Scientist: The target is a DUF6924 domain-containing protein from Deinococcus.

Target sequence: MPFTLPEPDDLTSLLVRTDYSDNDSWQTALAAATAPVQLAEMPTPFVARFTIVEHADYDGLSIAALSAALHDSALNELFVVDKVSTTEEEHTLLVVHVDEADGGAIHSFRVSPEYAWAVQNNLCLANMDFQEFAVNVDRDGVYRGGSTPTSSDGA

Starting minibinder: ERRRRTRQREIIRRLLDGFKSEGSDDVVSIFVEKVTERFKKFNHGLSPDQRDIFDQMLISVIYQAVGGGGMEIIIRQDPDHFRIDPHPE

Folding the sequences together gives this model.
Amino acid sequence: MPFTLPEPDDLTSLLVRTDYSDNDSWQTALAAATAPVQLAEMPTPFVARFTIVEHADYDGLSIAALSAALHDSALNELFVVDKVSTTEEEHTLLVVHVDEADGGAIHSFRVSPEYAWAVQNNLCLANMDFQEFAVNVDRDGVYRGGSTPTSSDGA
Amino acid sequence: ERRRRTRQREIIRRLLDGFKSEGSDDVVSIFVEKVTERFKKFNHGLSPDQRDIFDQMLISVIYQAVGGGGMEIIIRQDPDHFRIDPHPE
């Protein structure tokens, strides 16, 4: 049995670290994913909230391995800081979902750290489903806040 | 319970004052009622600190739904998520 996902703290989602090649790059990607985003005239900044999952044995875990652990858990999705997150300038997060109603079908997309709050907050509170974000990724598979292009006003 | 749901609606309504310049009151009203019902399980057992976090997350959820196209996506993909729950408690 490769590993068992822990329960996230209340109001958080799991963020699994799968790239252990460089701790500074990990901290940079984590800081990007958790940075407060202050939108004009909003009363507070928006923040993605995570329970961090780290273990040396998790280095290089594939989406298939993560999906198997997710399928064996009560969770619907998890976030991942992987090698793409730590090595590419945008530091996108991988979001993995297993559809329990569809026999454990595996789905994933990436989210820009500037919009991690939107995905994490809405999925954590069950206001939106994973697929509602996944169908709104850009051509490169990254969700950047889109659903209607006219809603972005300073990005 | 009933008092907790009322307090959440008051918080959501204050936040809606900031969003009213952006959208239709009808869509926002439906969304607020849906959000309140979806989150009532999170009301039980929250500490004051966790409740503050919950309120901050509610603000972001409302903004996502009314300030972007998120509301239209939700309605189109799953109309049942927007069924108003008429609990005249």

All structures and outcomes here come from computed predictions of the interface, with no affinities measured.

The first mutant is A65T+G68P. Neither binder residue, Ala65 in helix 3 or Gly68 in helix 4, holds a steady target contact. What happens?

Colleague: The modelled interface improves, and this becomes the current lead. In a shifted pose, Thr65 hydrogen-bonds to target Asn127 and Pro68 rests against target Pro149. Binder Gln64 also gains contacts with target Asn122, Met128 and Thr148. The added hydroxyl, the rigid ring or both may be responsible.

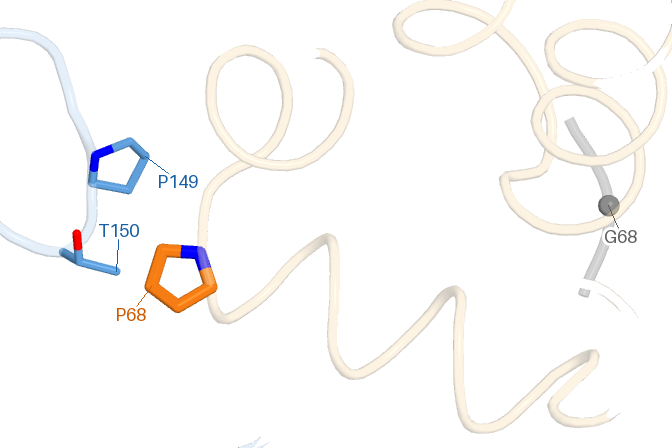
G68P is shown near target Pro149 and Thr150, with the old residue gray, the new one orange and the target blue. The close-ups each come from a single predicted structure, whose polar contacts are dashed; the text counts only contacts that most of the models share.

Scientist: What about Q56M+F82V? Binder Gln56 in helix 3 lies against target Thr44, while the binder's loop residue Phe82 has no regular partner.

Colleague: It ranks worse than the current lead. Met56 still meets target Thr44, but binder Pro68 leaves target Pro149. Position 56 may prefer a polar group, or Phe82 may support the binder's fold.

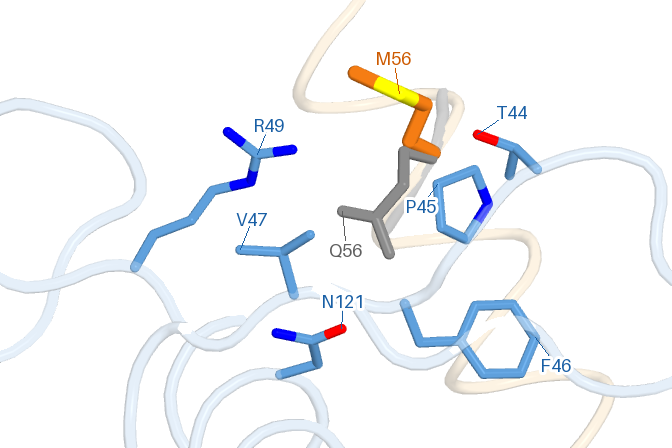
Q56M is shown with target Thr44, Phe46 and Arg49.

Scientist: Q8L+T36V changes binder helices 1 and 2, where neither old residue consistently reaches the target.

Colleague: The pair is predicted to be neutral and is not kept. Leu8 meets target Asn127, Val36 has no steady partner, and binder Ile84 reaches target Thr44. Losses may offset this: binder Phe54 leaves target Leu125, and binder Gln64 leaves target Thr148.

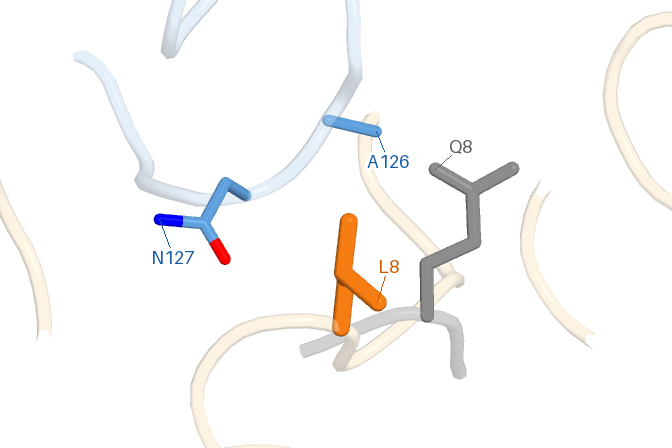
Q8L is shown beside target Ala126 and Asn127.

Scientist: And M57K+I59Q, in helix 3? Binder Met57 touches target Leu11, Asn121, Cys124 and Leu125, and binder Ile59 touches target Pro43, Thr44 and Phe46.

Colleague: It ranks far worse, and the binder cannot be placed reliably. Putting a charge and an amide against largely nonpolar surfaces probably costs hydration without repaying it, though the two effects cannot be separated.

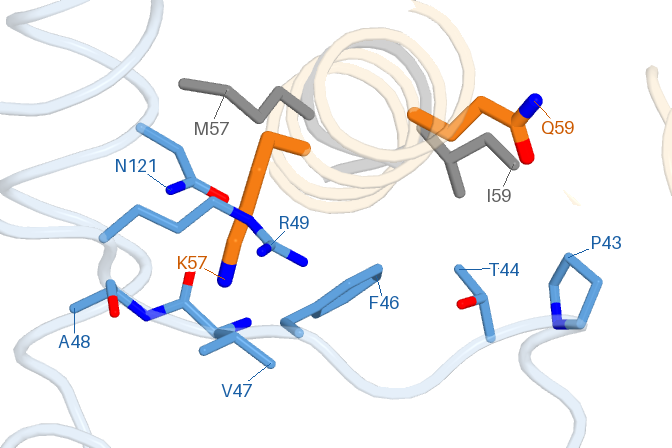
M57K+I59Q is overlaid on the earlier pose, near target Pro43, Thr44, Phe46 and Asn121.

Scientist: Next is S60R+P68M. Binder Ser60 sits against target Phe46 and Trp117 and hydrogen-bonds to target Asn121. Binder Pro68 meets target Pro149.

Colleague: This is predicted to be very harmful, and no trustworthy pose emerges. Arginine is probably too large for serine's space beside the aromatic rings, and removing the proline may add to the damage.

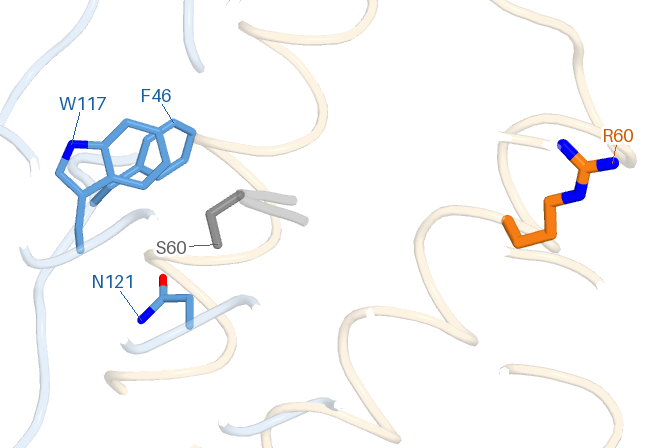
S60R is overlaid on the earlier pose beside target Phe46, Trp117 and Asn121.

Scientist: How does F54H+E72D fare? Binder Phe54 in helix 3 contacts target Leu11 and Leu125, while binder Glu72 in helix 4 has no lasting contact.

Colleague: The modelled interface deteriorates. The pose shifts, His54 only grazes target Leu11, and Asp72 finds no steady partner. Binder Gln64 loses target Met128 and its hydrogen bond to target Thr148. The leucines probably suit phenylalanine better than a smaller, more polar ring.

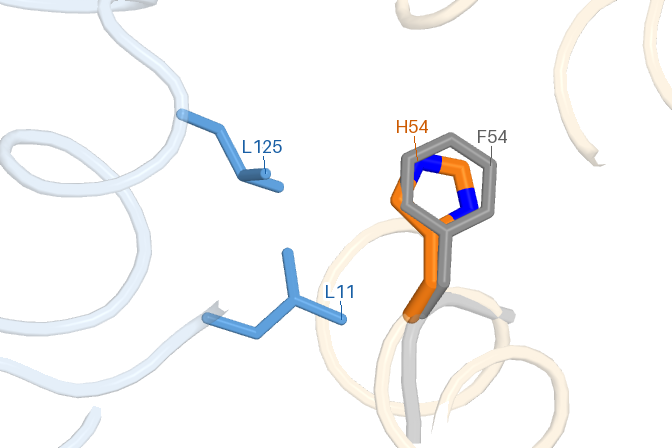
F54H is shown with target Leu11 and Leu125.

Scientist: In R9N+G67L, binder Arg9 of helix 1 starts out brushing target Ala126, Met128 and Asp129, and the binder's loop residue Gly67 skims target Pro149.

Colleague: That mutant ranks much worse, with no dependable placement. Such light contacts do not explain it, although the loop may need glycine's small size or backbone freedom.

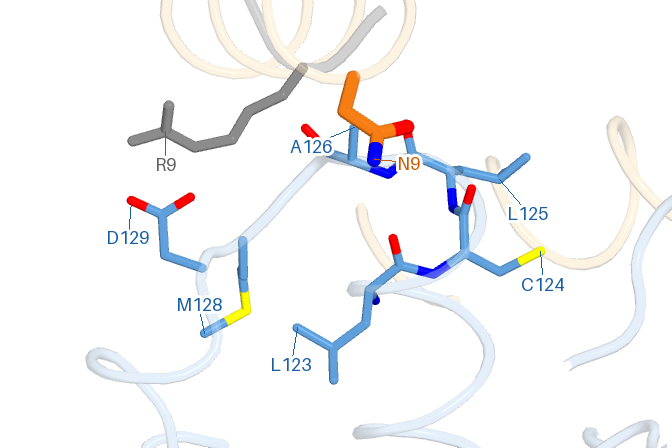
R9N is overlaid on the earlier pose near target Ala126, Met128 and Asp129.

Scientist: What of Q50A+Q64I, in helix 3? Binder Gln50 grazes target Asp10 and Leu11. Binder Gln64 contacts target Asn122, Met128 and Thr148, hydrogen-bonding to the last.

Colleague: It is predicted to be strongly deleterious, and the pose is uncertain. Isoleucine cannot replace the amide's hydrogen bond, which makes Q64I the likelier cause, though it is not isolated.

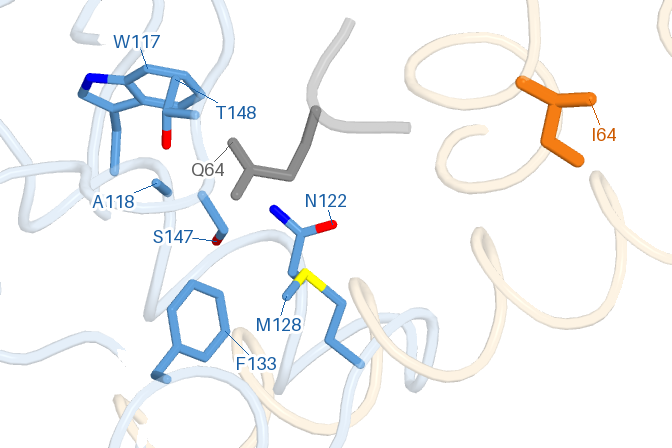
Q64I is overlaid on the earlier pose among target Asn122, Met128 and Thr148.

Scientist: Q50W+E72N revisits binder Gln50, at the edge of target Asp10 and Leu11, and the binder's unengaged Glu72.

Colleague: It ranks worse. Trp50 hardly reaches target Leu11, and Asn72 skims target Glu41 and Met42. Binder Phe39 gains target Leu11, but binder Gln64 and Pro68 lose target Thr148 and Pro149, respectively. The larger ring apparently adds too little to compensate.

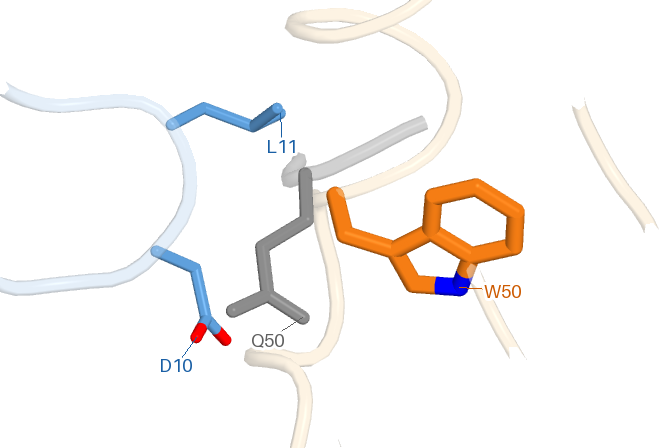
Q50W is shown next to target Asp10 and Leu11.

Scientist: And R5M+S60G? Binder Arg5 in helix 1 leans on target Ala126, and binder Ser60 engages target Phe46, Trp117 and Asn121.

Colleague: The modelled interface deteriorates severely, leaving no credible pose. Glycine lacks serine's hydroxyl and tends to loosen helices, so position 60 may need more than smallness. R5M could also contribute.

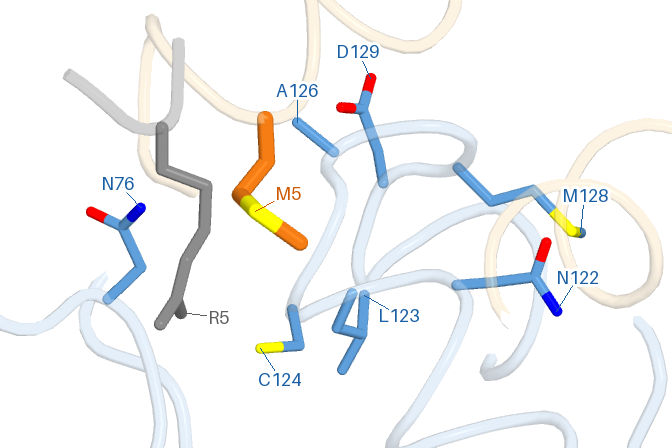
R5M is overlaid on the earlier pose near target Leu123, Cys124 and Ala126.

Scientist: S60D+Q64T replaces the binder residues that hydrogen-bond to target Asn121 and Thr148, respectively. What follows?

Colleague: It is predicted to be harmful. Asp60 keeps serine's neighbors without the hydrogen bond, and Thr64 bonds to target Asn122 instead. The pose shifts: binder Glu1 and Arg2 reach the target's His71 to Ala74 stretch, while binder Ile59 loses target Pro43 and Phe46. Polarity alone seems insufficient without the original reach and hydrogen-bonding pattern.

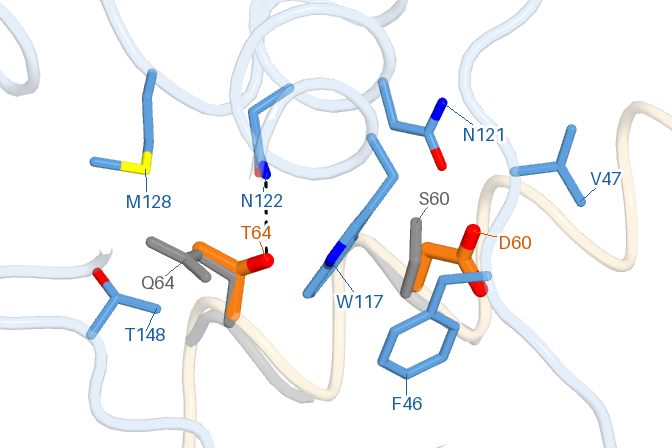
S60D+Q64T is shown with target Phe46, Trp117, Asn121, Asn122 and Thr148.

Scientist: Now R5N+R9Y. Binder Arg5 rests on target Ala126, and binder Arg9 lightly touches target Ala126, Met128 and Asp129.

Colleague: This is predicted to be harmless, and the current lead stays. Neither new residue holds a contact, while binder Ile75 gains target Pro43. The arginines seem dispensable in this pose, which points toward G67L and S60G as the earlier culprits.

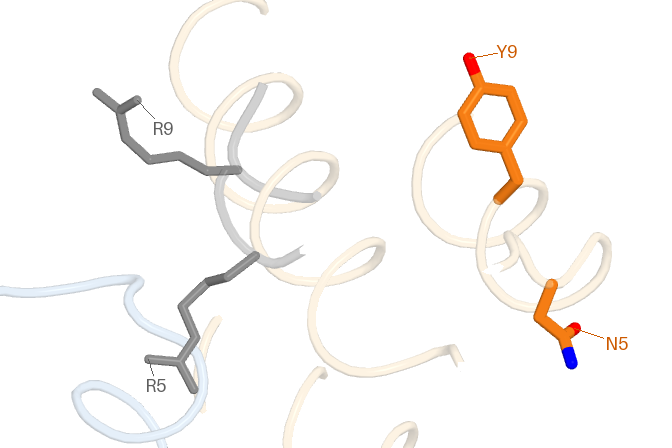
R5N+R9Y is shown with no target residue close enough to draw.

Scientist: What about R2K+L16K? In the current lead, neither of these helix 1 residues steadily touches the target.

Colleague: It ranks far better and becomes the current lead, retaining A65T+G68P. Lys2 hydrogen-bonds to the backbone of target Ser73 and Leu75, lies against target Ala74 and Leu75, and forms a salt bridge with target Glu100. Lys16 bonds to both backbone and side chain of target Asn127. Binder Arg5 now bonds to the backbone of target Leu123 and Cys124, and binder Gln8 meets target Ala126, although binder Pro68 leaves target Pro149. The lysines' charged amines suit these oxygen-rich sites and probably anchor helix 1, but their separate shares are unknown.

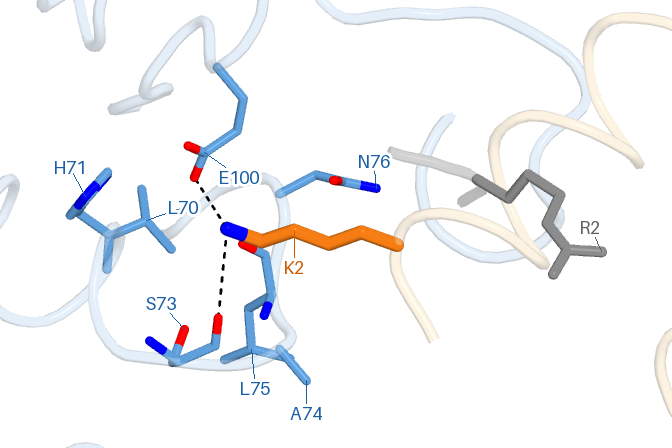
R2K is shown with target Ser73, Ala74, Leu75 and Glu100.

Scientist: H44K+V66M alters a binder loop and helix 3, at positions without steady target contacts.

Colleague: It is predicted to be highly deleterious. Neither new residue engages the target. Binder Arg9 gains a salt bridge to target Glu77, but binder Arg5, Phe42 and Met57 lose their respective links to target Cys124, Ala126 and Arg49. The effect seems indirect, and the contacts do not reveal its origin.

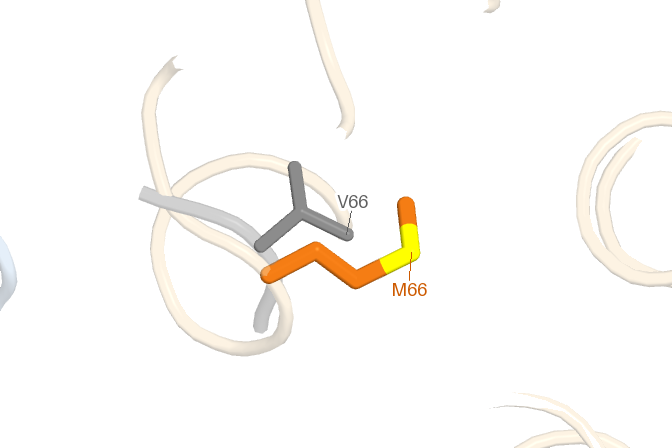
V66M is shown without any target residue in drawing range.

Scientist: Then R9K+I12V, in helix 1? Binder Arg9 now lies along target Ala126, Met128 and Asp129, and binder Ile12 against target Asn127.

Colleague: The modelled interface deteriorates sharply. Lys9 forms a salt bridge with target Asp129 but loses target Met128, and Val12 scarcely reaches target Asn127. Binder Arg5, Phe42 and Met57 also lose contacts. The new charge pair apparently cannot make up for looser packing.

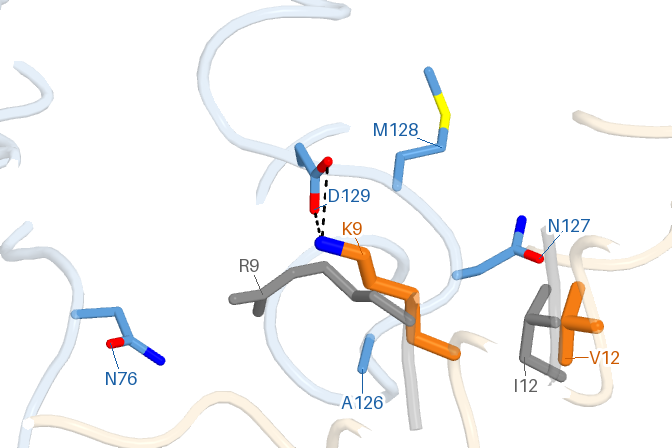
R9K+I12V is shown beside target Ala126, Asn127, Met128 and Asp129.

Scientist: R9Q+Q64N changes that same arginine along with binder Gln64, which touches target Asn122 and Met128 and bonds to target Thr148 and the Ser147 backbone.

Colleague: It ranks much worse. Gln9 keeps only target Ala126, and Asn64 only target Asn122. Binder Lys16 gains a salt bridge to target Glu132, but binder Lys2 and Gln8 lose target Leu75 and Ala126, respectively. Asparagine, like threonine earlier, is probably too short to reach target Thr148, and losing the arginine may matter too.

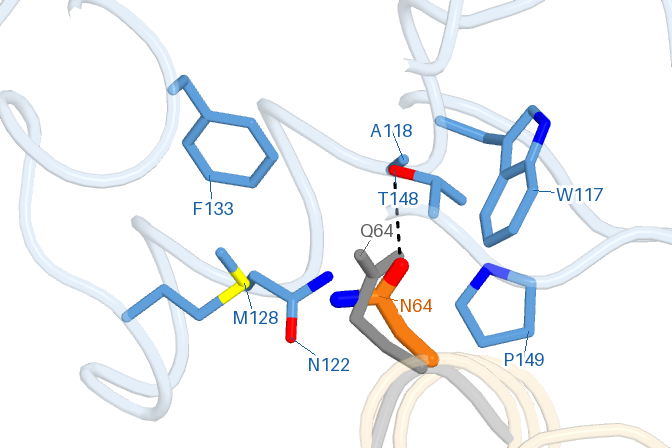
Q64N is shown among target Asn122, Met128 and Thr148.

Scientist: And Y63S+T65S? Binder Tyr63 contacts target Leu39, Met42, Phe46, Trp117 and Pro149, bonding to that proline's backbone. Binder Thr65 bonds to target Asn127.

Colleague: The pair is predicted to be very harmful. Ser63 retains only target Met42, whereas Ser65 preserves its hydrogen bond. Binder Lys2 and Arg5 lose some contacts too. The likeliest cause is removing the aromatic ring from a hydrophobic patch.

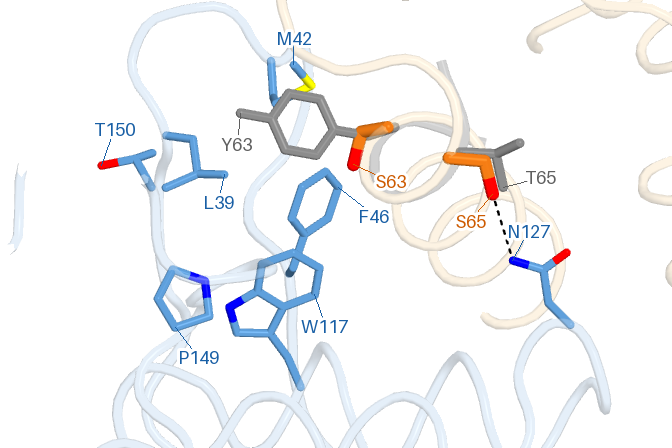
Y63S+T65S is shown with target Leu39, Met42, Phe46, Trp117, Asn127 and Pro149.

Scientist: What does F42R+P79K do? Binder Phe42 in helix 2 rests on target Ala126, and the binder's loop residue Pro79 has no steady partner.

Colleague: It ranks far worse. Arg42 merely brushes target Cys124. Binder Lys2 and Arg9 add interactions with target Glu100 and Asp129, respectively, but binder Arg5 loses its bond to target Cys124 and binder Met57 leaves target Arg49. Arginine probably fits this nonpolar spot poorly, though replacing proline could also disturb the fold.

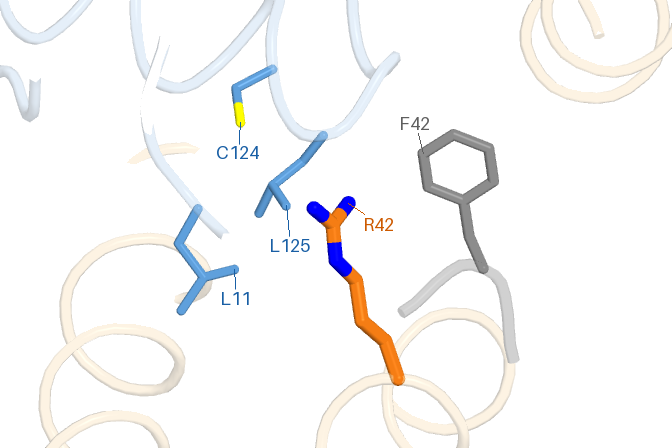
F42R is shown near target Leu11, Cys124 and Leu125.

Scientist: Which design comes out best overall?

Colleague: The current lead, carrying R2K+L16K+A65T+G68P. It ranks far better than the start, and its interface is predicted with confidence.

Final sequence: EKRRRTRQREIIRRLKDGFKSEGSDDVVSIFVEKVTERFKKFNHGLSPDQRDIFDQMLISVIYQTVGPGGMEIIIRQDPDHFRIDPHPE

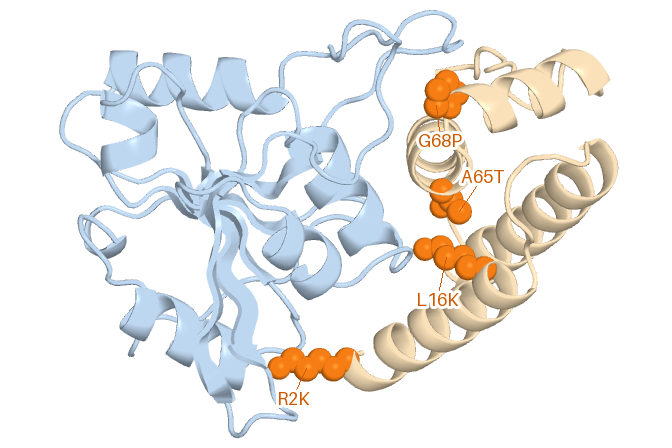
The whole final complex is shown with the target pale blue, the binder pale orange and the side chains of R2K+L16K+A65T+G68P as orange spheres.

Scientist: So what does this target want from a binder?

Colleague: The predictions favor a hydrophobic face on binder helix 3, with Phe54 and Met57 against target Leu11 and Leu125, and binder Ile59 and aromatic Tyr63 around target Phe46. Binder Phe42 adds nonpolar packing from helix 2. Within the helix 3 face, they favor closely sized polar groups: a small Ser60 for target Asn121, a long Gln64 for target Ser147 and Thr148, and a hydroxyl at position 65 for target Asn127.

On binder helix 1, they favor long, positive hydrogen-bond donors: Lys2 for the target's Ser73 to Leu75 backbone and Glu100, and Lys16 for target Asn127, supported by binder Arg5, Arg9 and the nonpolar Ile12.

Because substitutions come in pairs, each individual preference is an inference. Overall, the predictions disfavor putting charged or polar groups at the hydrophobic positions, resizing binder Ser60, shortening binder Gln64 or Tyr63, trading packing for a salt bridge, and assuming that a position without target contacts is free to change.